# Shaping a minibinder for a Psychrobacter Hpt domain

The target is an Hpt domain-containing protein from Psychrobacter, and the sequence used here may represent just one domain of it.

Target sequence: MSQSSTDNTDRSLIDSEQFEEMRDLLDDEFDDLVQAYILDSQARLTTLRSALLNNDNATGYDAAHTLKGASANLGATQLAQLCHQLQEACREQQISAQAALLDSIENTLYLVQQEINQRLGHQ

Starting minibinder, 68 residues: LRGYRRLVIKVMKGILENYGMTVEEALKIEAELIQYLKERLSEDDFAEMKEYVYNAGALVLIVVRARQ

The predicted pose of the binder on its target:
Amino acid sequence: MSQSSTDNTDRSLIDSEQFEEMRDLLDDEFDDLVQAYILDSQARLTTLRSALLNNDNATGYDAAHTLKGASANLGATQLAQLCHQLQEACREQQISAQAALLDSIENTLYLVQQEINQRLGHQ
Amino acid sequence: LRGYRRLVIKVMKGILENYGMTVEEALKIEAELIQYLKERLSEDDFAEMKEYVYNAGALVLIVVRARQ
């Protein structure tokens, strides 16, 4: 019974069907969108680190929400779910306790960005 | 809801194709799309699609701002 394990194939951090549908529909505009995502997601991570250090739940909530939405739209569903958890922690005024969750977000974002570059034929 | 998600992506494409698009114009288009969906969907389906539109809008606005 393999239902209780993680996915039984090479685990992709990006939903291929969702990613390719967006790529196909956006056509020539897709590369600009992806490059914007890569740059913005790094900016969101920096903002989240600062918000954690300053116990700034409002800023953390907004940055987590933005990163969640952008990631979900590109099919990075695991990253979006981690951002959702951080967003909820910020709603509960708990951002300063979330260093481990933010580490998970950072690691997952790095892997998402690598997968995006692989799918586009970049480094 | 797949048809509506495809509509949202096509609206994104239209915004991105217009290199003269301002943030204000893009936000107006987003608001019009939200209203269009509100008038046509059940309350539950609209809540889901509203989130999808805002998520798509976040990406599009990043590009629009970078061009300004």

The site is mostly helical. It combines hydrophobic target residues (M22, L25, L26, L33, Y37), acidic ones (E21, E29, D40) and a stretch of small or polar ones from G69 to N73. The binder meets this surface with helices 1 and 3.

Each design is made from the best one so far, called the parent, and compared with it. All structures and outcomes here are computed predictions, and none has been tested in the laboratory.

## The binder's helices and the faces they present

E30→K has no predicted effect on binding. Position 30 lies on binder helix 2, where neither glutamate nor lysine keeps a lasting contact with the target. The charge reversal is probably too far from the acidic site to matter, and the parent stays.

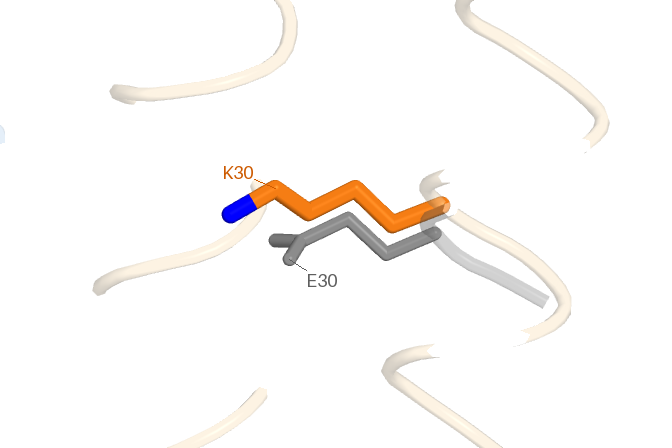
E30→K, with the old side chain in gray and the new one in orange; target residues, blue in the close-ups, are too distant to appear here. Here and below, any dashes link polar atoms that lie close in one sampled model; the discussion ignores those that don't recur across predictions.

Put simply, L16→F + I62→K is predicted to make this binder stick far less tightly. In the parent, L16 on helix 1 rests against target E29, and I62 on helix 3 against target A36 and D40. The new design cannot be placed reliably on the target, so its contacts are unknown. The bulkier ring, the new charge or both could be responsible, and neither replacement is kept.

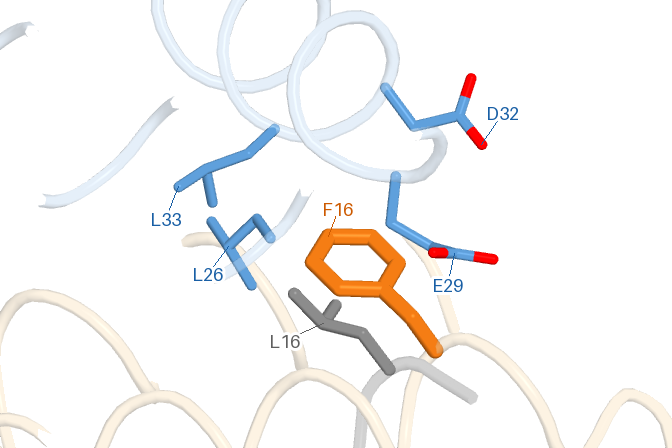
L16→F with target L26, E29, D32 and L33.

The Y52→R variant's engagement with the target likely remains steady. The tyrosine on binder helix 3 only grazes target M22 and N73, and arginine similarly brushes target Q18 and N73. Packing shifts a little elsewhere, but this position seems peripheral enough to accept either side chain. The parent keeps Y52.

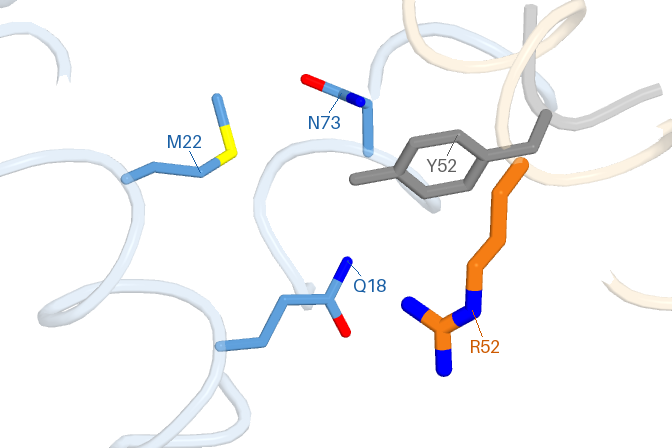
Y52→R with target Q18, M22 and N73.

If the binder takes on G57→F, its engagement with the target will likely be enhanced. Neither residue at this helix 3 position touches the target consistently, and binder V63 loses its contact with target D32, so the contacts do not explain the gain. One possibility is that replacing a flexible glycine steadies the helix or fills space within the binder. This design becomes the parent.

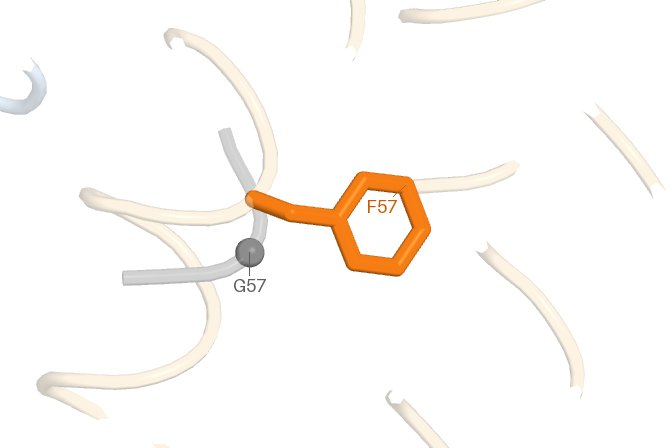
G57→F, with no target residue near enough to show.

## The patch around target E21, L26 and L33

R6→F + A56→T weakens predicted binding. On binder helix 1, phenylalanine preserves the packing of R6 against target L25 but cannot form its salt bridge to target E21. On helix 3, threonine adds a hydrogen bond to target N73, which alanine hardly reaches. Losing the charge pair is a plausible cost, though the larger residue at 56 may also contribute. Both replacements are dropped.

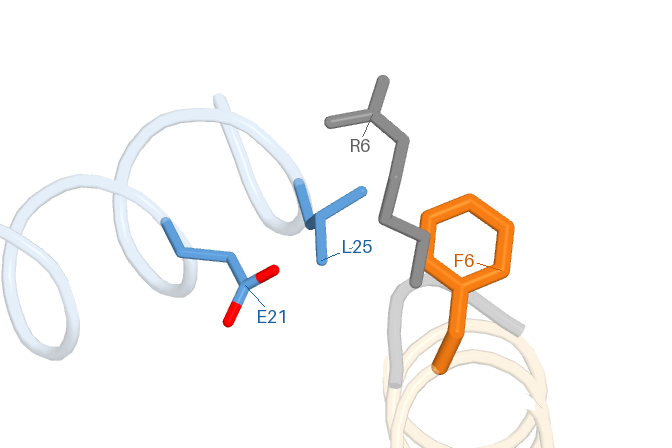
R6→F with target E21 and L25.

In short, M12→H + V63→F is expected to make the binder hold the target much less tightly. In the parent, M12 on helix 1 lies against target M22, and V63 on helix 3 against target L33. No dependable bound arrangement emerges for the variant. Either rigid ring might fit poorly, but their effects cannot be separated, and the parent is unchanged.

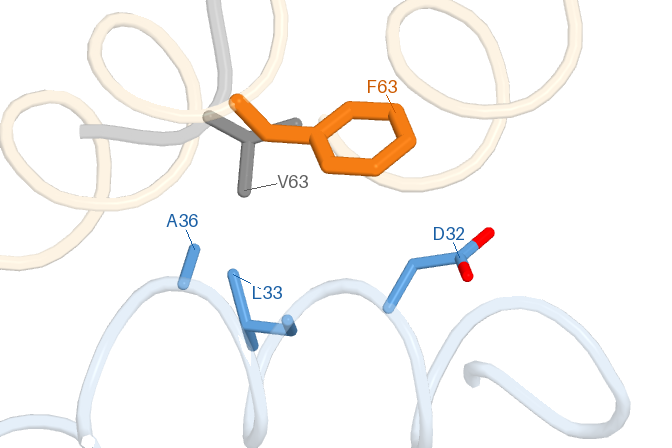
V63→F with target D32, L33 and A36.

The I9→E variant's engagement with the target likely fades sharply. I9, on binder helix 1, nestles among target E21, M22, L25 and L26. Glutamate retains only the packing against L25 and brings a negative charge close to E21, whose salt bridges to binder R2 and R6 disappear. An acid here appears both to give up hydrophobic contact and to disturb the neighboring charge pairs, so I9 stays.

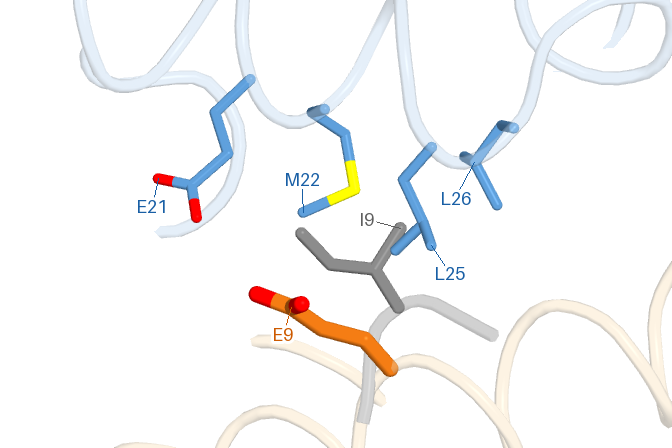
I9→E among target E21, M22, L25 and L26.

With K13→S, the binder's engagement will likely be impaired. The lysine on helix 1 lies along target L26 and donates a hydrogen bond to its backbone, whereas serine only skims target L25 and L26. Serine can form hydrogen bonds too, but it probably lacks the reach to do so here. K13 is retained.

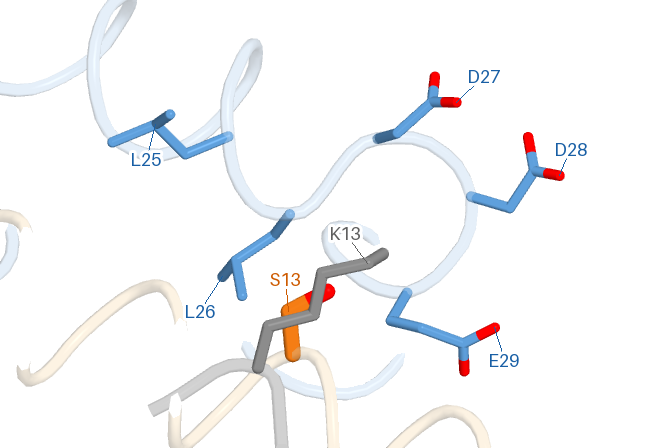
K13→S beside the target stretch from L25 to E29.

## Target N73 and the neighboring hydrophobic surface

Y19→N + N55→E improves predicted binding. In a binder loop, Y19 gives up a hydrogen bond to target D32, and asparagine finds no stable partner. On helix 3, E55 lies against target G69, A72 and N73, just as N55 does. Binder K13 also loses its hydrogen bond to the target backbone. These contacts offer no clear reason for the gain, and neither replacement can be credited alone. Both pass into the new parent.

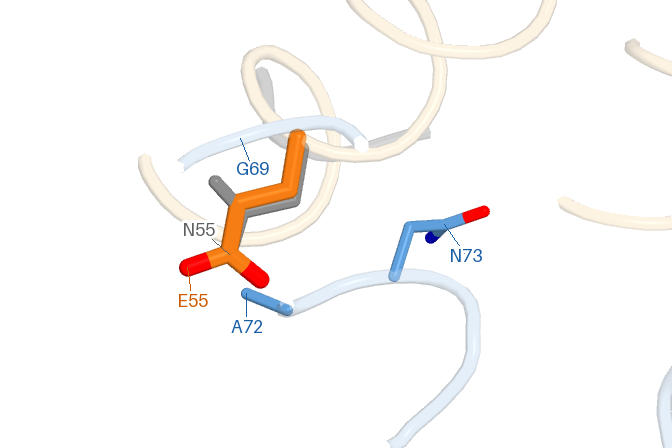
N55→E with target G69, A72 and N73.

Put simply, M12→Q is predicted to make this binder stick more tightly. Methionine on helix 1 touches target M22, while glutamine instead forms a hydrogen bond with target N73. The two side chains are similar in length, but glutamine ends in an amide that can pair with the amide of asparagine. That polar match plausibly outweighs the lost packing, and Q12 joins the parent.

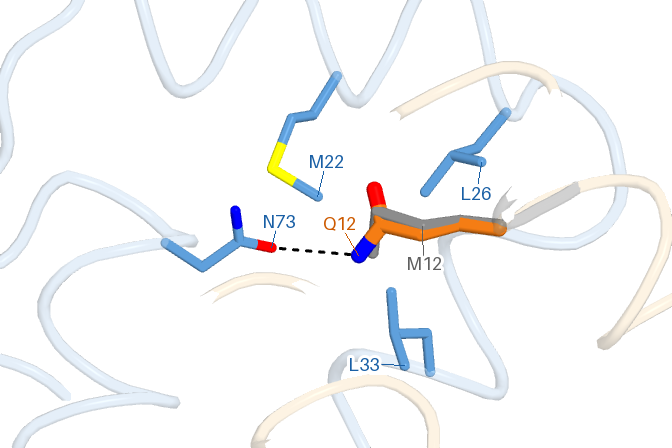
M12→Q with target M22, L26, L33 and N73.

The L16→V variant's engagement likely holds steady. In the current parent, L16 on helix 1 spans target L26, E29 and L33, of which the shorter valine reaches only E29. Meanwhile, binder K13 regains its hydrogen bond to the backbone of target L26, which may offset the reduced packing. With no clear advantage to valine, L16 remains.

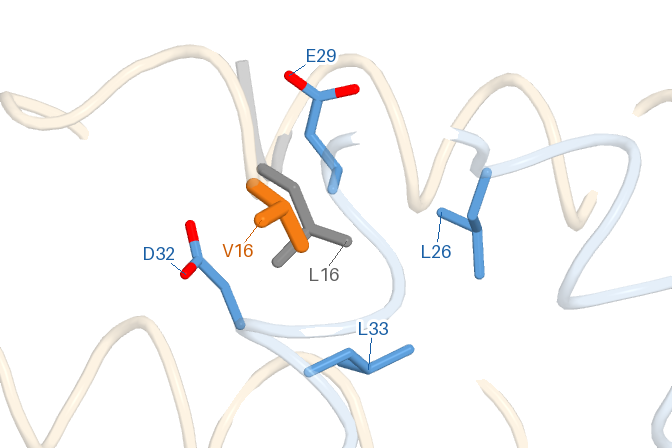
L16→V with target L26, E29, D32 and L33.

If the binder takes on I9→F, its engagement will likely be severely impaired. Isoleucine fits against target M22, L25 and L26, while the ring touches target E21, M22 and L25 and leaves L26. New contacts from binder K13 and L59 do not rescue the design. Taken with the glutamate result, this suggests that position 9 depends on shape as well as hydrophobicity. The parent keeps its isoleucine.

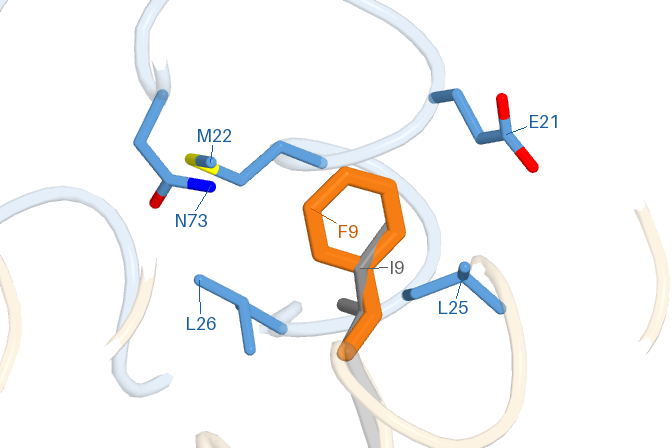
I9→F with target E21, M22, L25, L26 and N73.

## Binder helix 3 along target G69 to N73

E55→L greatly weakens predicted binding. Leucine touches the same target residues as glutamate, namely G69, A72 and N73, so the contacts alone do not account for the loss. Since both asparagine and glutamate serve in parents, a polar side chain may suit this spot, perhaps because it stays partly exposed to water. E55 is kept.

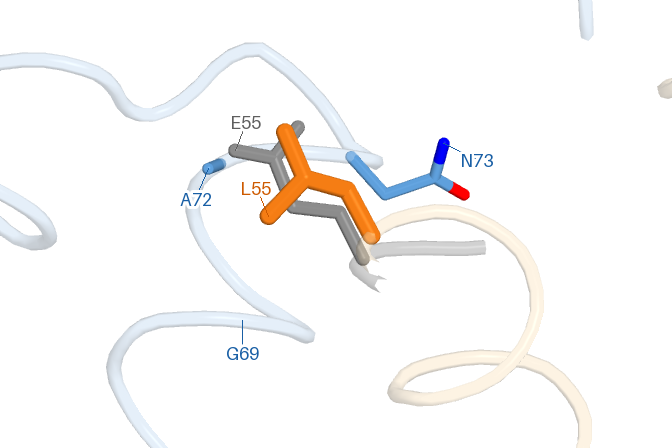
E55→L against target G69, A72 and N73.

In plain terms, I9→V + A56→Q is expected to make the binder stick far less tightly. The smaller valine holds on to target M22 and L25 but no longer reaches L26. Binder Q56 presses against target N73 and forms a hydrogen bond with it, while binder Q12 loses its own bond to that residue. The salt bridge from binder R2 to target E21 also goes. Thinner packing, competition for N73 or both may be at work, and the pair is discarded.

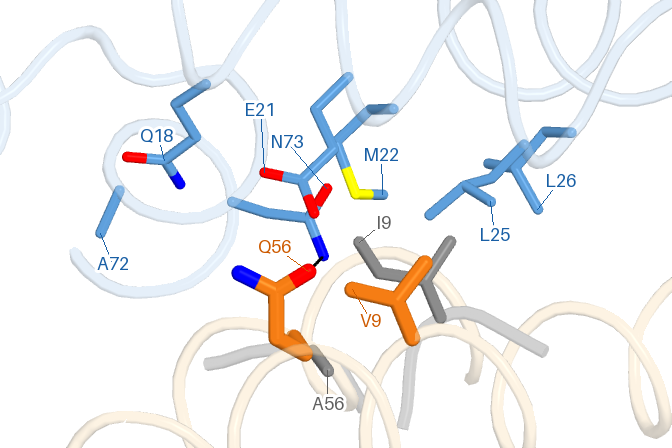
I9→V + A56→Q with nearby target residues, including M22, L25, L26 and N73.

The A56→V variant's engagement with the target likely falls off steeply. Valine makes a firm contact with target N73 where alanine makes a faint one, but farther along helix 3, binder I62 loses target Y37 and picks up T66. The added bulk may shift how the helix sits, and valine also favors helices less than alanine does. A56 stays. Every design that enlarges it fares worse, although only this one isolates the position.

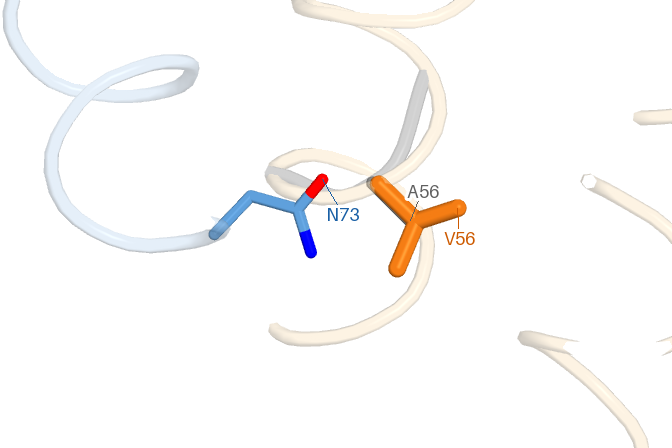
A56→V next to target N73.

Should the binder take on E17→V + E55→V, its engagement will likely be strongly impaired. On helix 1, V17 still touches target E29 and removes a close pairing of negative charges, while binder K13 gains a salt bridge to E29. On helix 3, V55 keeps target G69 but loses A72 and N73. The earlier leucine result points to position 55 as the likelier cost, though the separate effect of V17 is unknown. Neither is carried forward.

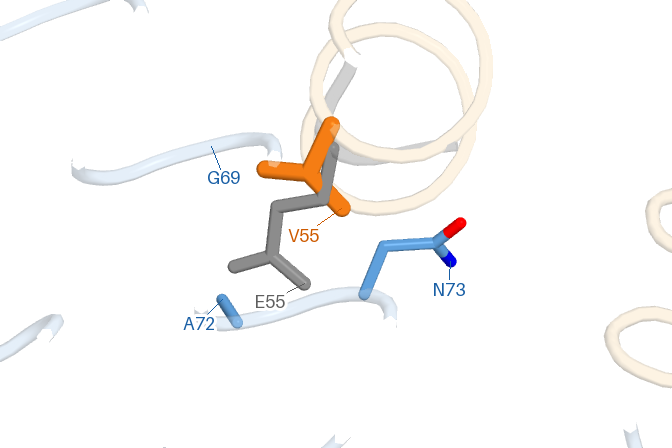
E55→V with target G69, A72 and N73.

## Binder helix 3 near target D40 and Q18

I62→K greatly weakens modelled binding. The binder's isoleucine covers target A36, Y37 and D40. Lysine forms a salt bridge with D40 but abandons the other two. A charged group is costly to draw out of water, and the new pair probably cannot repay both that cost and the lost hydrophobic packing. I62 remains. This replacement could also account for the earlier loss with L16→F + I62→K, leaving the effect of F16 unresolved.

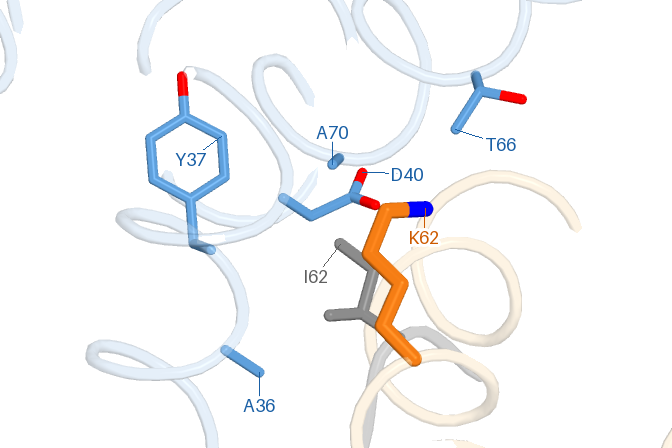
I62→K with target A36, Y37, D40, T66 and A70.

Put simply, Y52→F is predicted to leave this binder sticking much as before. Removing the hydroxyl trades a glancing contact with target N73 for packing against target Q18, which also gains a hydrogen bond from binder R5. As with arginine here, changes at the rim seem to matter little, and the parent is retained.

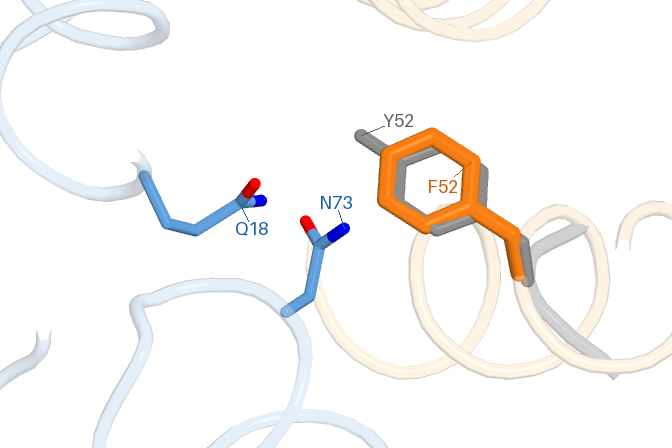
Y52→F with target Q18 and N73.

## The interface as a whole

The best design carries M12→Q + Y19→N + N55→E + G57→F. It is predicted to bind far better than the starting minibinder, and its interface is modelled with confidence.

Final sequence: LRGYRRLVIKVQKGILENNGMTVEEALKIEAELIQYLKERLSEDDFAEMKEYVYEAFALVLIVVRARQ

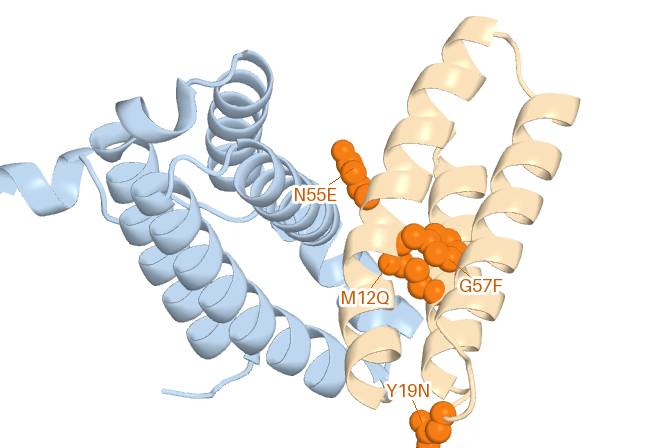
The final complex, with the target in pale blue, the binder in pale orange and the side chains that differ from the start as orange spheres.

The predictions favor a binder that covers the target's hydrophobic surface with well-fitted aliphatic side chains. On helix 1, I9 meets target M22, L25 and L26, while position 16 accepts leucine or valine. On helix 3, I62 meets target A36 and Y37. Binder L59 and V63 extend this packing over target L33, although L59 is never varied and V63 never alone.

Around that center, the favored design supplies polar side chains with enough reach: Q12 for target N73, K13 along target L26, and R2 and R6 for target E21. The predictions also lean toward a polar residue at binder position 55, where glutamate arrives together with N19, and a small alanine at 56. Away from the contact surface, they prefer phenylalanine to glycine at 57, while positions 30 and 52 tolerate the replacements tried.

They argue against an acid or an aromatic ring at binder position 9, a short serine at 13, a hydrophobic residue at 55, extra bulk at 56 and lysine at 62. On this target, a new hydrogen bond or salt bridge appears worthwhile only when the packing around binder I9 and I62 survives it.